# Fitting a Nanobody to a Helical Face: a Guided Walk

The target is a DUF86 domain-containing protein from Archaea; DUF stands for "domain of unknown function". The sequence may be one domain of a larger protein.

Target sequence: MRINDKIEEVENYLSELLDILPNNFDEYKEIKTKAACERYFEKIIGAVIDLAFLIIKEKGMKIPEEDKEAFEILLAERIISEQLSERLKEAKGMRNLIAHQYGNIDDEIVFNSIKEELEKDVNGFIKNIKIFMKLK

The binder is a nanobody, a single antibody domain that makes contact mainly through three loops, CDR1, CDR2 and CDR3.

Starting design: QVQLQESGGGLVQAGGSLRLSCAASGNTDSIFRLGWYRQAPGKEREFVAAITWSEIPKYADSVKGRFTISRDNAKNTVYLQMNSLKPEDTAVYYCASSSRRYWGQGTQVTVSS

Computed backbone of the complex, before any changes:
């Protein structure tokens, strides 16, 4: 099932990021560590968006023109909470800033978002999807 | 807010077995991967094993083949079955989330020769 394959992809990327994520910002600032963490963050958020689109398509919902609208559709269908939708949209925004390499990205904000928020938000998203799709 | 509570530590002869449990409570939706770290006297805390919500395990090389990690998602509990114990396995064993934000209080494992 394409949805199960995408869930596994998200979980694998999250596991790899958690393996390399340092305990503190001083270690995170190391250029190779930061680059690896940013890369996995981008992969995770990209896969989460892909998963949202797969759900929308599988269930015949209105297909959005922009990626950020995917979370709004899942909220409207009561698949995810308003709080989770807002956090995922913020994560997507951060991923776009990283991907376009804007020079005023605050590395400490990125590190804290990854360390404090990402595991919870992504895990919660997967659990909500599994409940909605009745997956085991 | 997540609380992690270890149990199952104790004293065992070399070659013996112990089973540790880690029960998670609170906002358990924040827990994708739980694991075990250990700290022997005078040493830094080191990774032992972890398991994802999807029950995919990972082991440190030093315990591979002797330890088995498992997870009961309905009970929010992770288990570490430790077989063929050696004196060098003596440590305080901590349950922790993979982000290392949440830690248990630790349980002592002592392996005598």
């Amino acid at each position: 099932m394409r949805i199960n394959d995408k869930i596994e992809e998200v979980e694998n990327y999250l596991s790899e990021l958690l393996d390399i994520l340092p305990n503190n910002f001083d270690e995170y600032k190391e250029i190779k560590t930061k680059a690896a963490c940013e890369r996995y963050f981008e992969k995770i958020i990209g896969a989460v968006i892909d998963l949202a689109f797969l759900i929308i398509k599988e269930k015949g919902m209105k297909i959005p023109e922009e990626d950020k609208e995917a979370f709004e559709i899942l909220l409207a269908e009561r698949i995810i909470s308003e709080q989770l939708s807002e956090r995922l949209k913020e994560a997507k925004g951060m991923r776009n800033l990283i991907a376009h390499q804007y020079g005023n990205i605050d590395d400490e904000i990125v590190f804290n978002s990854i360390k404090e928020e990402l595991e919870k938000d992504v895990n919660g998203f997967i659990k909500n999807i599994k409940i909605f799709m009745k997956l085991k | 807010q997540v609380q992690l509570q270890e149990s199952g530590g104790g004293l065992v002869q070399a070659g013996g077995s112990l089973r540790l449990s880690c029960a998670a409570s609170g906002n358990t939706d924040s827990i994708f991967r739980l694991g075990w770290y250990r700290q022997a006297p005078g040493k830094e805390r080191e990774f032992v094993a972890a398991i994802t919500w999807s029950e995919i395990p990972k082991y440190a090389d030093s315990v591979k083949g002797r330890f088995t990690i498992s997870r009961d998602n309905a009970k929010n509990t992770v288990y570490l079955q430790m077989n063929s114990l050696k004196p060098e396995d003596t440590a305080v064993y901590y349950c922790a989330s993979s982000s290392r934000r949440y830690w248990g209080q630790g349980t002592q494992v002592t392996v005598s020769s």

Residues are numbered sequentially along each chain. The modelled site lies on helices, in two stretches of the target. The first, between N4 and D19, offers acidic residues (E8, E11, D19) beside greasy ones (I7, L14, L18). The second, between K115 and K130, is rich in lysines, with E119 and N123 among them.

In the starting design, CDR1 and CDR2 cover much of this face. The binder's F32 nestles among E11, L14, S15, E119 and N123, its W53 lies against K127 and K130, and its R33 and K58 both pair with D19. CDR3 reaches toward K115, E116 and the L21 to N23 stretch.

Structures and binding effects alike are calculated here; nobody has measured them. Each step mutates the parent, meaning the best design so far, and a variant becomes the new parent only if it is predicted to bind better.

## Step 1: S to R at position 54, S to T at position 99

Is the variant with S54R in CDR2 and S99T in CDR3 a stronger binder than the parent?

Result: No, weaker, and by a large margin in the prediction. The parent stays.

In the parent, S54 hydrogen bonds to the target's E11, and the backbone of S99 bonds to K115. The variant has no reliable modelled placement, so there are no new contacts to read. Arginine is far bulkier than serine, and crowding at position 54 is a plausible cause, but the two mutations arrive together and the blame can't be divided.

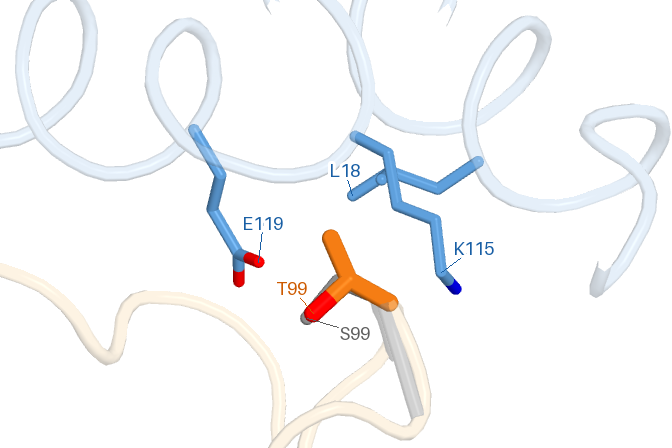
S99T laid onto the parent's pose, with the old side chain gray, the new one orange, and target residues L18, K115 and E119 blue. Throughout, dashed lines are the polar contacts of just the one model drawn; the description keeps to bonds found in a majority of the models.

## Step 2: S to T at position 54

How is binding affected by S54T alone?

Result: Negatively; the predicted loss is large. The parent stays.

This mutation is gentle on paper. Threonine keeps serine's hydroxyl, so a hydrogen bond to E11 remains chemically possible, and only a methyl group is added. Yet the model again finds no dependable pose. The likely inference is that space is tight here, which would also fit the arginine result.

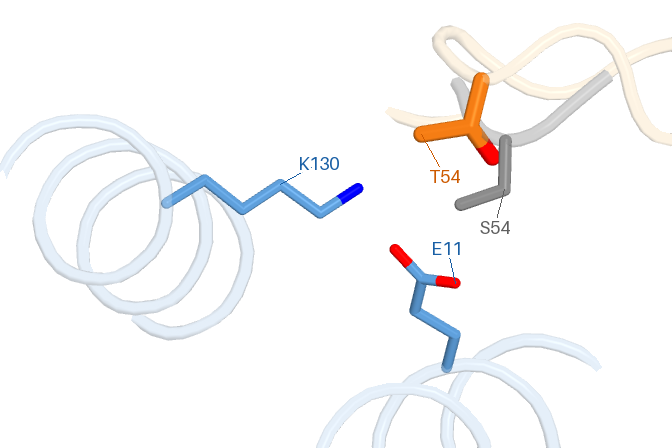
S54T in close-up, with target residues E11 and K130.

## Step 3: R to F at position 33, S to G at position 99

I'm curious, and would appreciate your insight, about whether R33F with S99G leaves the target bound more firmly than the parent does.

Result: No, less firmly, with a large predicted drop. The parent stays.

R33 sits in CDR1, where it touches S15 and forms a salt bridge with D19. Phenylalanine is uncharged and has no polar group to offer either residue, which probably hurts. At position 99, glycine could still make a backbone bond to K115 in principle, but it is also more flexible. With no trustworthy pose and two mutations at once, neither can be singled out.

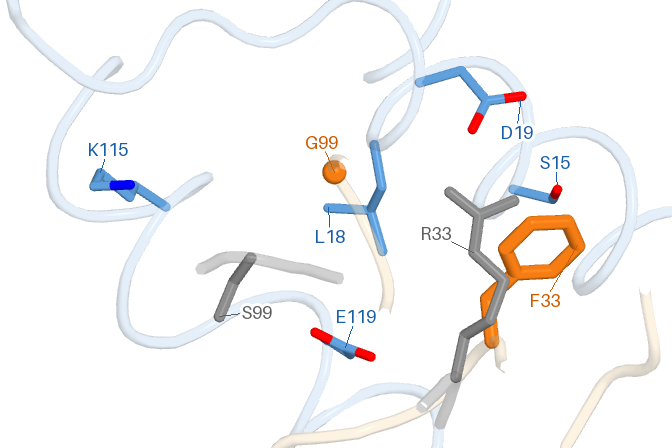
R33F and S99G in close-up, with target residues S15, L18, D19, K115 and E119.

## Step 4: T to P at position 28, R to Y at position 100

Is this binder improved by T28P in CDR1 together with R100Y in CDR3?

Result: It appears not; predicted binding worsens, plainly though not drastically. The parent stays.

T28 only grazes K127. R100 does more: its side chain hydrogen bonds to the backbone of L21 and to N23. Tyrosine has neither arginine's charge nor its length, so losing those bonds is a reasonable suspect. The variant's pose is too uncertain to confirm this, and proline's part remains unknown.

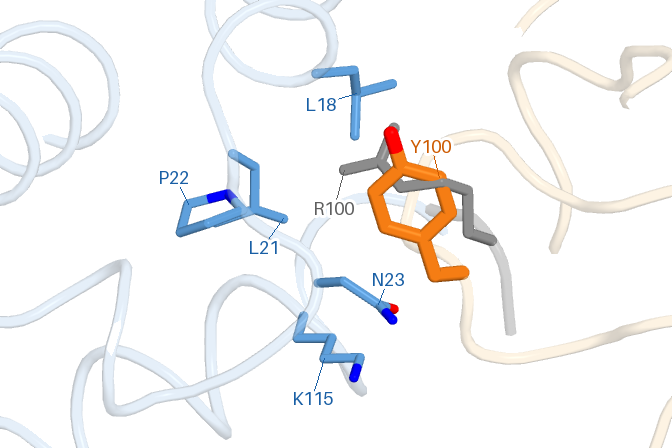
R100Y in close-up, with target residues L18, L21, P22, N23 and K115.

## Step 5: W to Y at position 53

Is the W53Y variant a stronger binder than the parent?

Result: Yes, stronger, according to the prediction. It becomes the new parent.

In CDR2, W53 lies against K127 and K130. Y53 keeps both contacts and adds I126. Nearby, T52 gains a hydrogen bond to E11, and so does the backbone of S54. Tyrosine is still aromatic but smaller than tryptophan, which may let the loop settle closer to the first stretch. Since this is a single mutation, the predicted gain belongs to it.

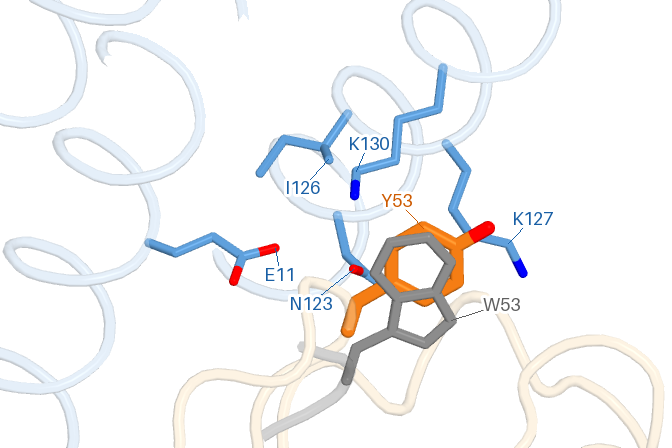
W53Y in close-up, with target residues E11, N123, I126, K127 and K130.

## Step 6: F to L at position 32

How is binding affected by F32L?

Result: Negatively, with a large predicted loss. The parent stays.

F32, in CDR1, is the broadest contact in the parent. It rests against E11, L14, S15, L18, E119 and N123, bridging both stretches of the site, while its backbone bonds to E119. Leucine is greasy too, but smaller and not aromatic, so it probably fills this space poorly. The model offers no reliable pose for the variant.

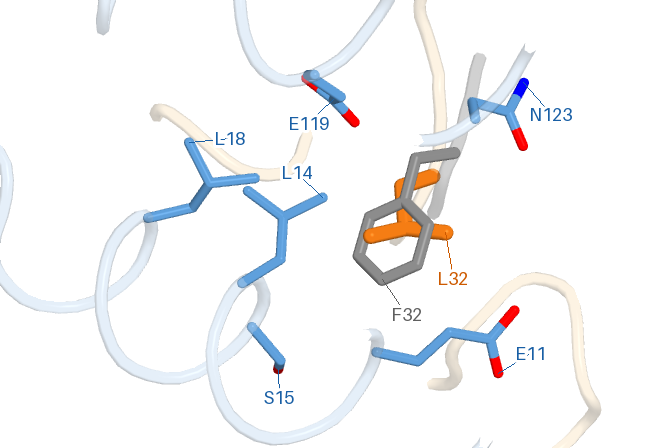
F32L in close-up, with target residues E11, L14, S15, L18, E119 and N123.

## Step 7: F to L at position 32, T to P at position 52

I'm curious, and would appreciate your insight, about whether F32L joined by T52P leaves the target bound more firmly than the parent does.

Result: No, less firmly, again by a large predicted margin. The parent stays.

T52 hydrogen bonds to E11, and proline has no hydroxyl with which to do so. But F32L is already very costly in the prediction by itself, so this result can't show whether T52P adds harm. Once more, no dependable pose emerges.

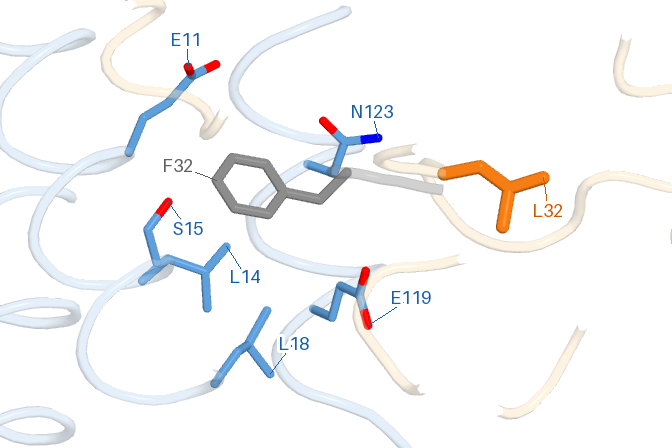
F32L laid onto the parent's pose, with target residues E11, L14, S15, L18, E119 and N123.

## Step 8: S to A at position 30

Is this binder improved by S30A?

Result: It appears not; nothing much changes in the prediction. The parent stays.

S30 sits in CDR1 and only skims E119 and K120. A30 does the same. Alanine removes serine's hydroxyl, and its absence makes little difference, presumably because the hydroxyl has no important partner on the target.

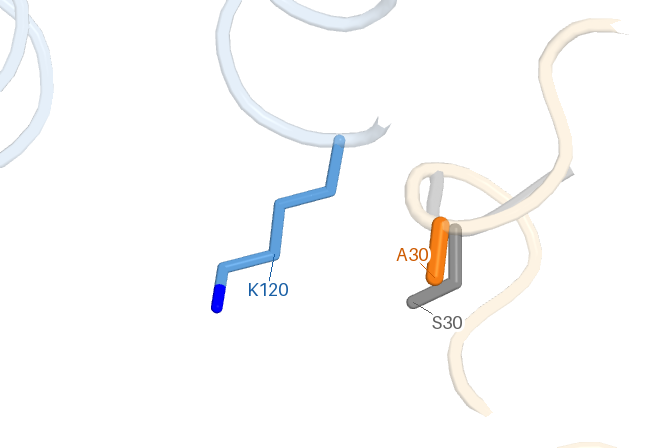
S30A in close-up, with target residue K120.

## Step 9: T to R at position 52, R to K at position 101

Is the variant with T52R and R101K a stronger binder than the parent?

Result: No, weaker; the predicted loss is large. The parent stays.

T52 hydrogen bonds to E11, and R101 in CDR3 forms a salt bridge with E116. Lysine keeps the positive charge at 101, so that swap looks the milder one. At 52, arginine's charge could suit E11, but its bulk may not fit where a small threonine sits. This is only an inference, because the pose is unreliable and the mutations are not tested apart.

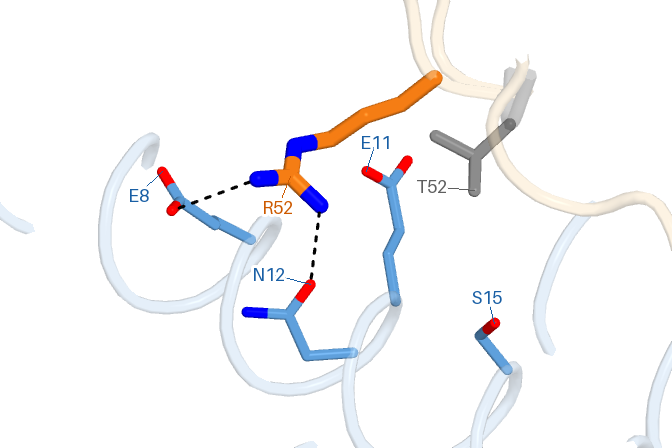
T52R in close-up, with target residues E8, E11, N12 and S15.

## Step 10: T to Q at position 28, I to H at position 31

How is binding affected by T28Q with I31H, both in CDR1?

Result: Negatively, and the predicted loss is large. The parent stays.

The contacts don't readily explain this. T28 touches N123 and K127 only lightly, and I31 bonds to N123 through its backbone, which histidine also has. No dependable pose shows what goes wrong, and the two mutations can't be separated.

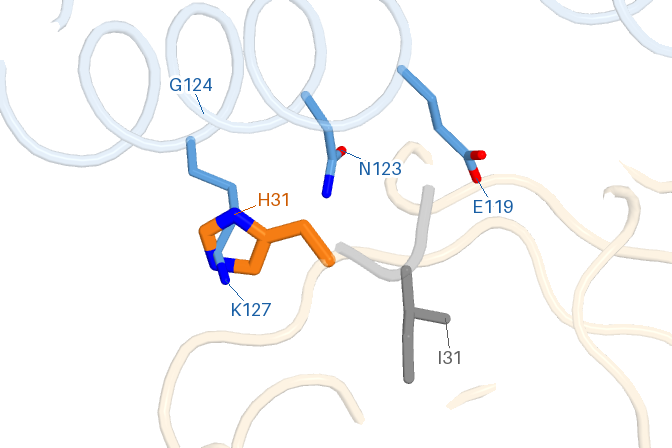
I31H laid onto the parent's pose, with target residues E119, N123, G124 and K127.

## Step 11: S to N at position 30, I to F at position 56

I'm curious, and would appreciate your insight, about whether S30N with I56F leaves the target bound more firmly than the parent does.

Result: Yes, more firmly, by prediction. This variant becomes the new parent.

In CDR2, I56 touches only E8, whereas F56 reaches I7, E8 and E11. N30 still just skims E119. T52 now also rests against E11, and Y53 against N123. There are losses too: D29 gives up its salt bridge with K127 and its backbone bond to N123, and I31 loses its own backbone bond to N123. Phenylalanine's larger surface may outweigh these, but the pair is untested separately.

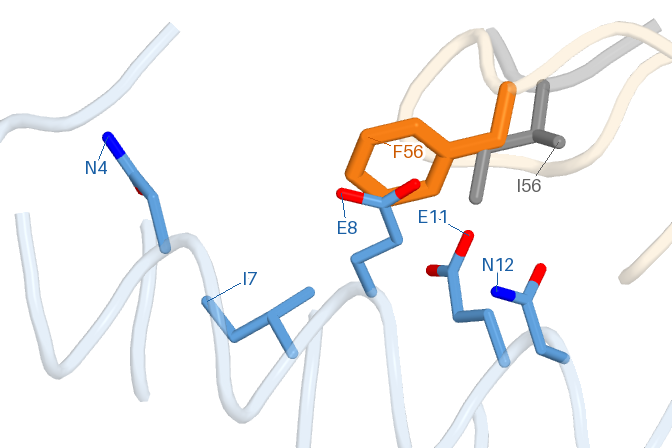
I56F in close-up, with target residues N4, I7, E8, E11 and N12.

## Step 12: R to V at position 33, F to H at position 56

Is this binder improved by R33V plus F56H?

Result: It appears not; predicted binding worsens greatly. The parent stays.

R33 forms a salt bridge with D19 and hydrogen bonds to the backbone of S15. Valine, like the phenylalanine tried earlier, has no polar group for either role. F56 covers I7, E8 and E11, and histidine is smaller and more polar. Either change could contribute, and without a reliable pose the share of each is unknown.

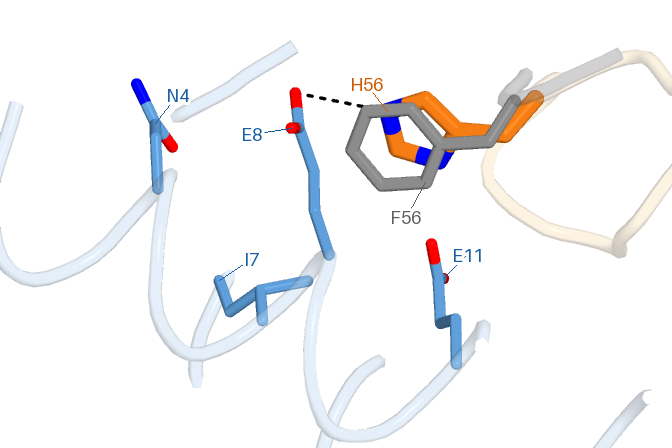
F56H in close-up, with target residues N4, I7, E8 and E11.

## Step 13: T to D at position 28, Y to L at position 53

Is the variant with T28D and Y53L a stronger binder than the parent?

Result: No, weaker, plainly so in the prediction. The parent stays.

Y53 lies against N123, K127 and K130. L53 keeps the first two but loses K130, as might be expected of a smaller side chain without an aromatic ring. D28 now brushes K120, a charge match on paper, but the contact is slight. The lost coverage at 53 is the likelier problem, though the pairing leaves doubt.

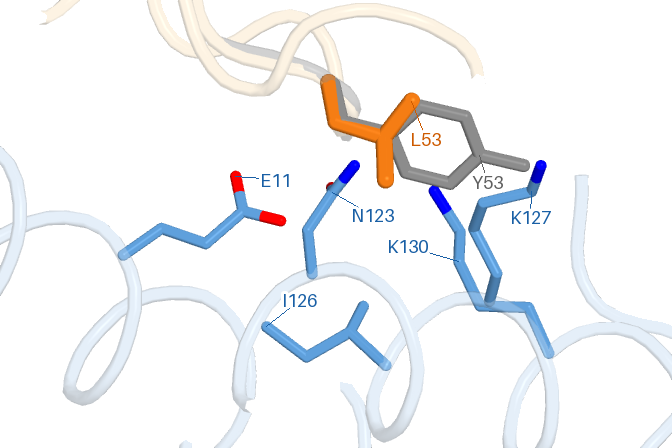
Y53L in close-up, with target residues E11, N123, I126, K127 and K130.

## Step 14: R to E at position 33, S to G at position 99

How is binding affected by R33E with S99G?

Result: Positively, in the prediction. This variant becomes the new parent.

This reverses a charge beside an acidic residue. R33's salt bridge with D19 disappears, and E33 sits near D19 with the same negative charge. In return, E33 hydrogen bonds to S15, as K58 now does, and R100 bonds to the backbone of D19. G99 lightly touches L18, while R101 loses its salt bridge with E116. Positive binder residues near D19 may soften the repulsion, but the contacts don't fully explain the gain, and neither mutation can claim it alone.

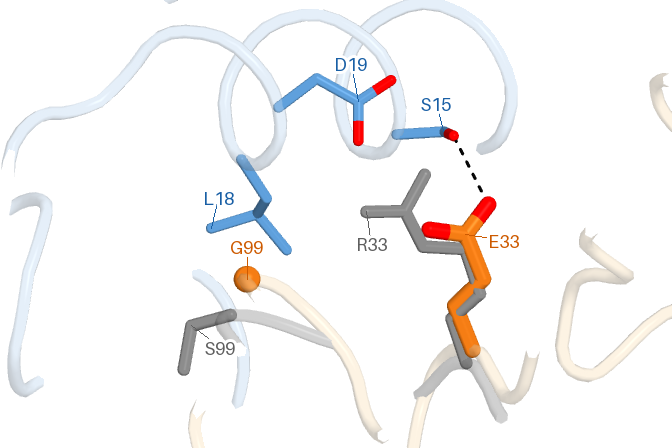
R33E and S99G in close-up, with target residues S15, L18 and D19.

## Step 15: D to S at position 29, K to R at position 58

I'm curious, and would appreciate your insight, about whether D29S with K58R leaves the target bound more firmly than the parent does.

Result: No, less firmly, with a large predicted loss. The parent stays.

S29 keeps the backbone bond to K127, and R58 keeps the salt bridge with D19. What vanishes is K58's hydrogen bond to S15, perhaps because arginine is bulkier. That seems a small loss for so large a drop, so the contacts explain it only in part, and the mutations remain untested apart.

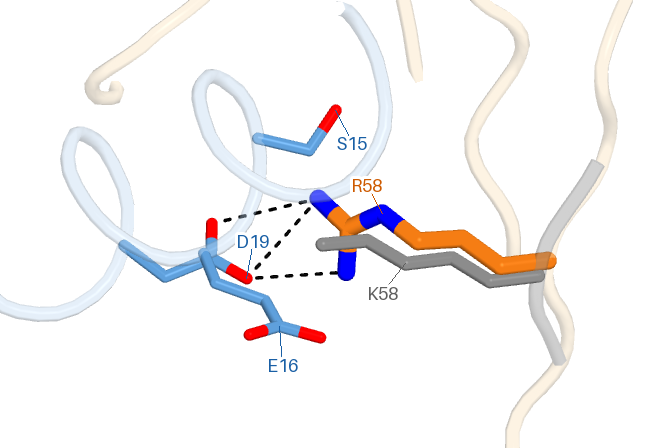
K58R in close-up, with target residues S15, E16 and D19.

## Where the walk ends

The best design is the variant from step 14. It differs from the start by S30N, R33E, W53Y, I56F and S99G, and is predicted to bind far better, with a confidently modelled interface.

Final design: QVQLQESGGGLVQAGGSLRLSCAASGNTDNIFELGWYRQAPGKEREFVAAITYSEFPKYADSVKGRFTISRDNAKNTVYLQMNSLKPEDTAVYYCASSGRRYWGQGTQVTVSS

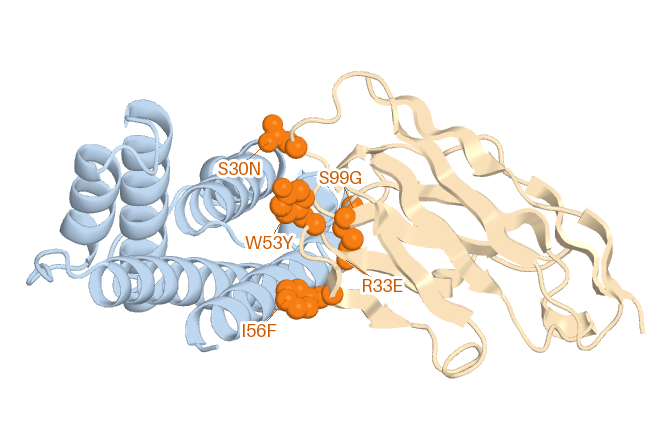
The whole final complex, target pale blue and binder pale orange, with the side chains that differ from the start as orange spheres.

## What this target wants from a binder

The predictions favor aromatic side chains at three positions. F32 fills the space between the two stretches, and leucine there is costly even alone. At 53, tyrosine beats tryptophan against the lysines, while leucine does worse in a paired test. At 56, phenylalanine covers I7, E8 and E11, though its gain came alongside S30N.

Around E11, they favor small hydroxyl side chains. S54 tolerates not even threonine, and T52 is best left alone, though its replacements, proline and arginine, were tried only in company.

Near S15 and D19, polar chemistry is favored. K58 bonds to both residues. At 33, glutamate appears in a winning pair, while phenylalanine and valine appear in losing ones, so a polar group able to reach S15 may matter more than matching D19's charge. In CDR3, R100 is worth keeping for its bonds to D19. Glycine at 99 appears in both a losing and a winning pair, so it carries no clear lesson of its own.

Position 30, at the edge, is forgiving of alanine. What the predictions advise against is added bulk at 54, a shrunken side chain at 32, and greasy replacements at 33.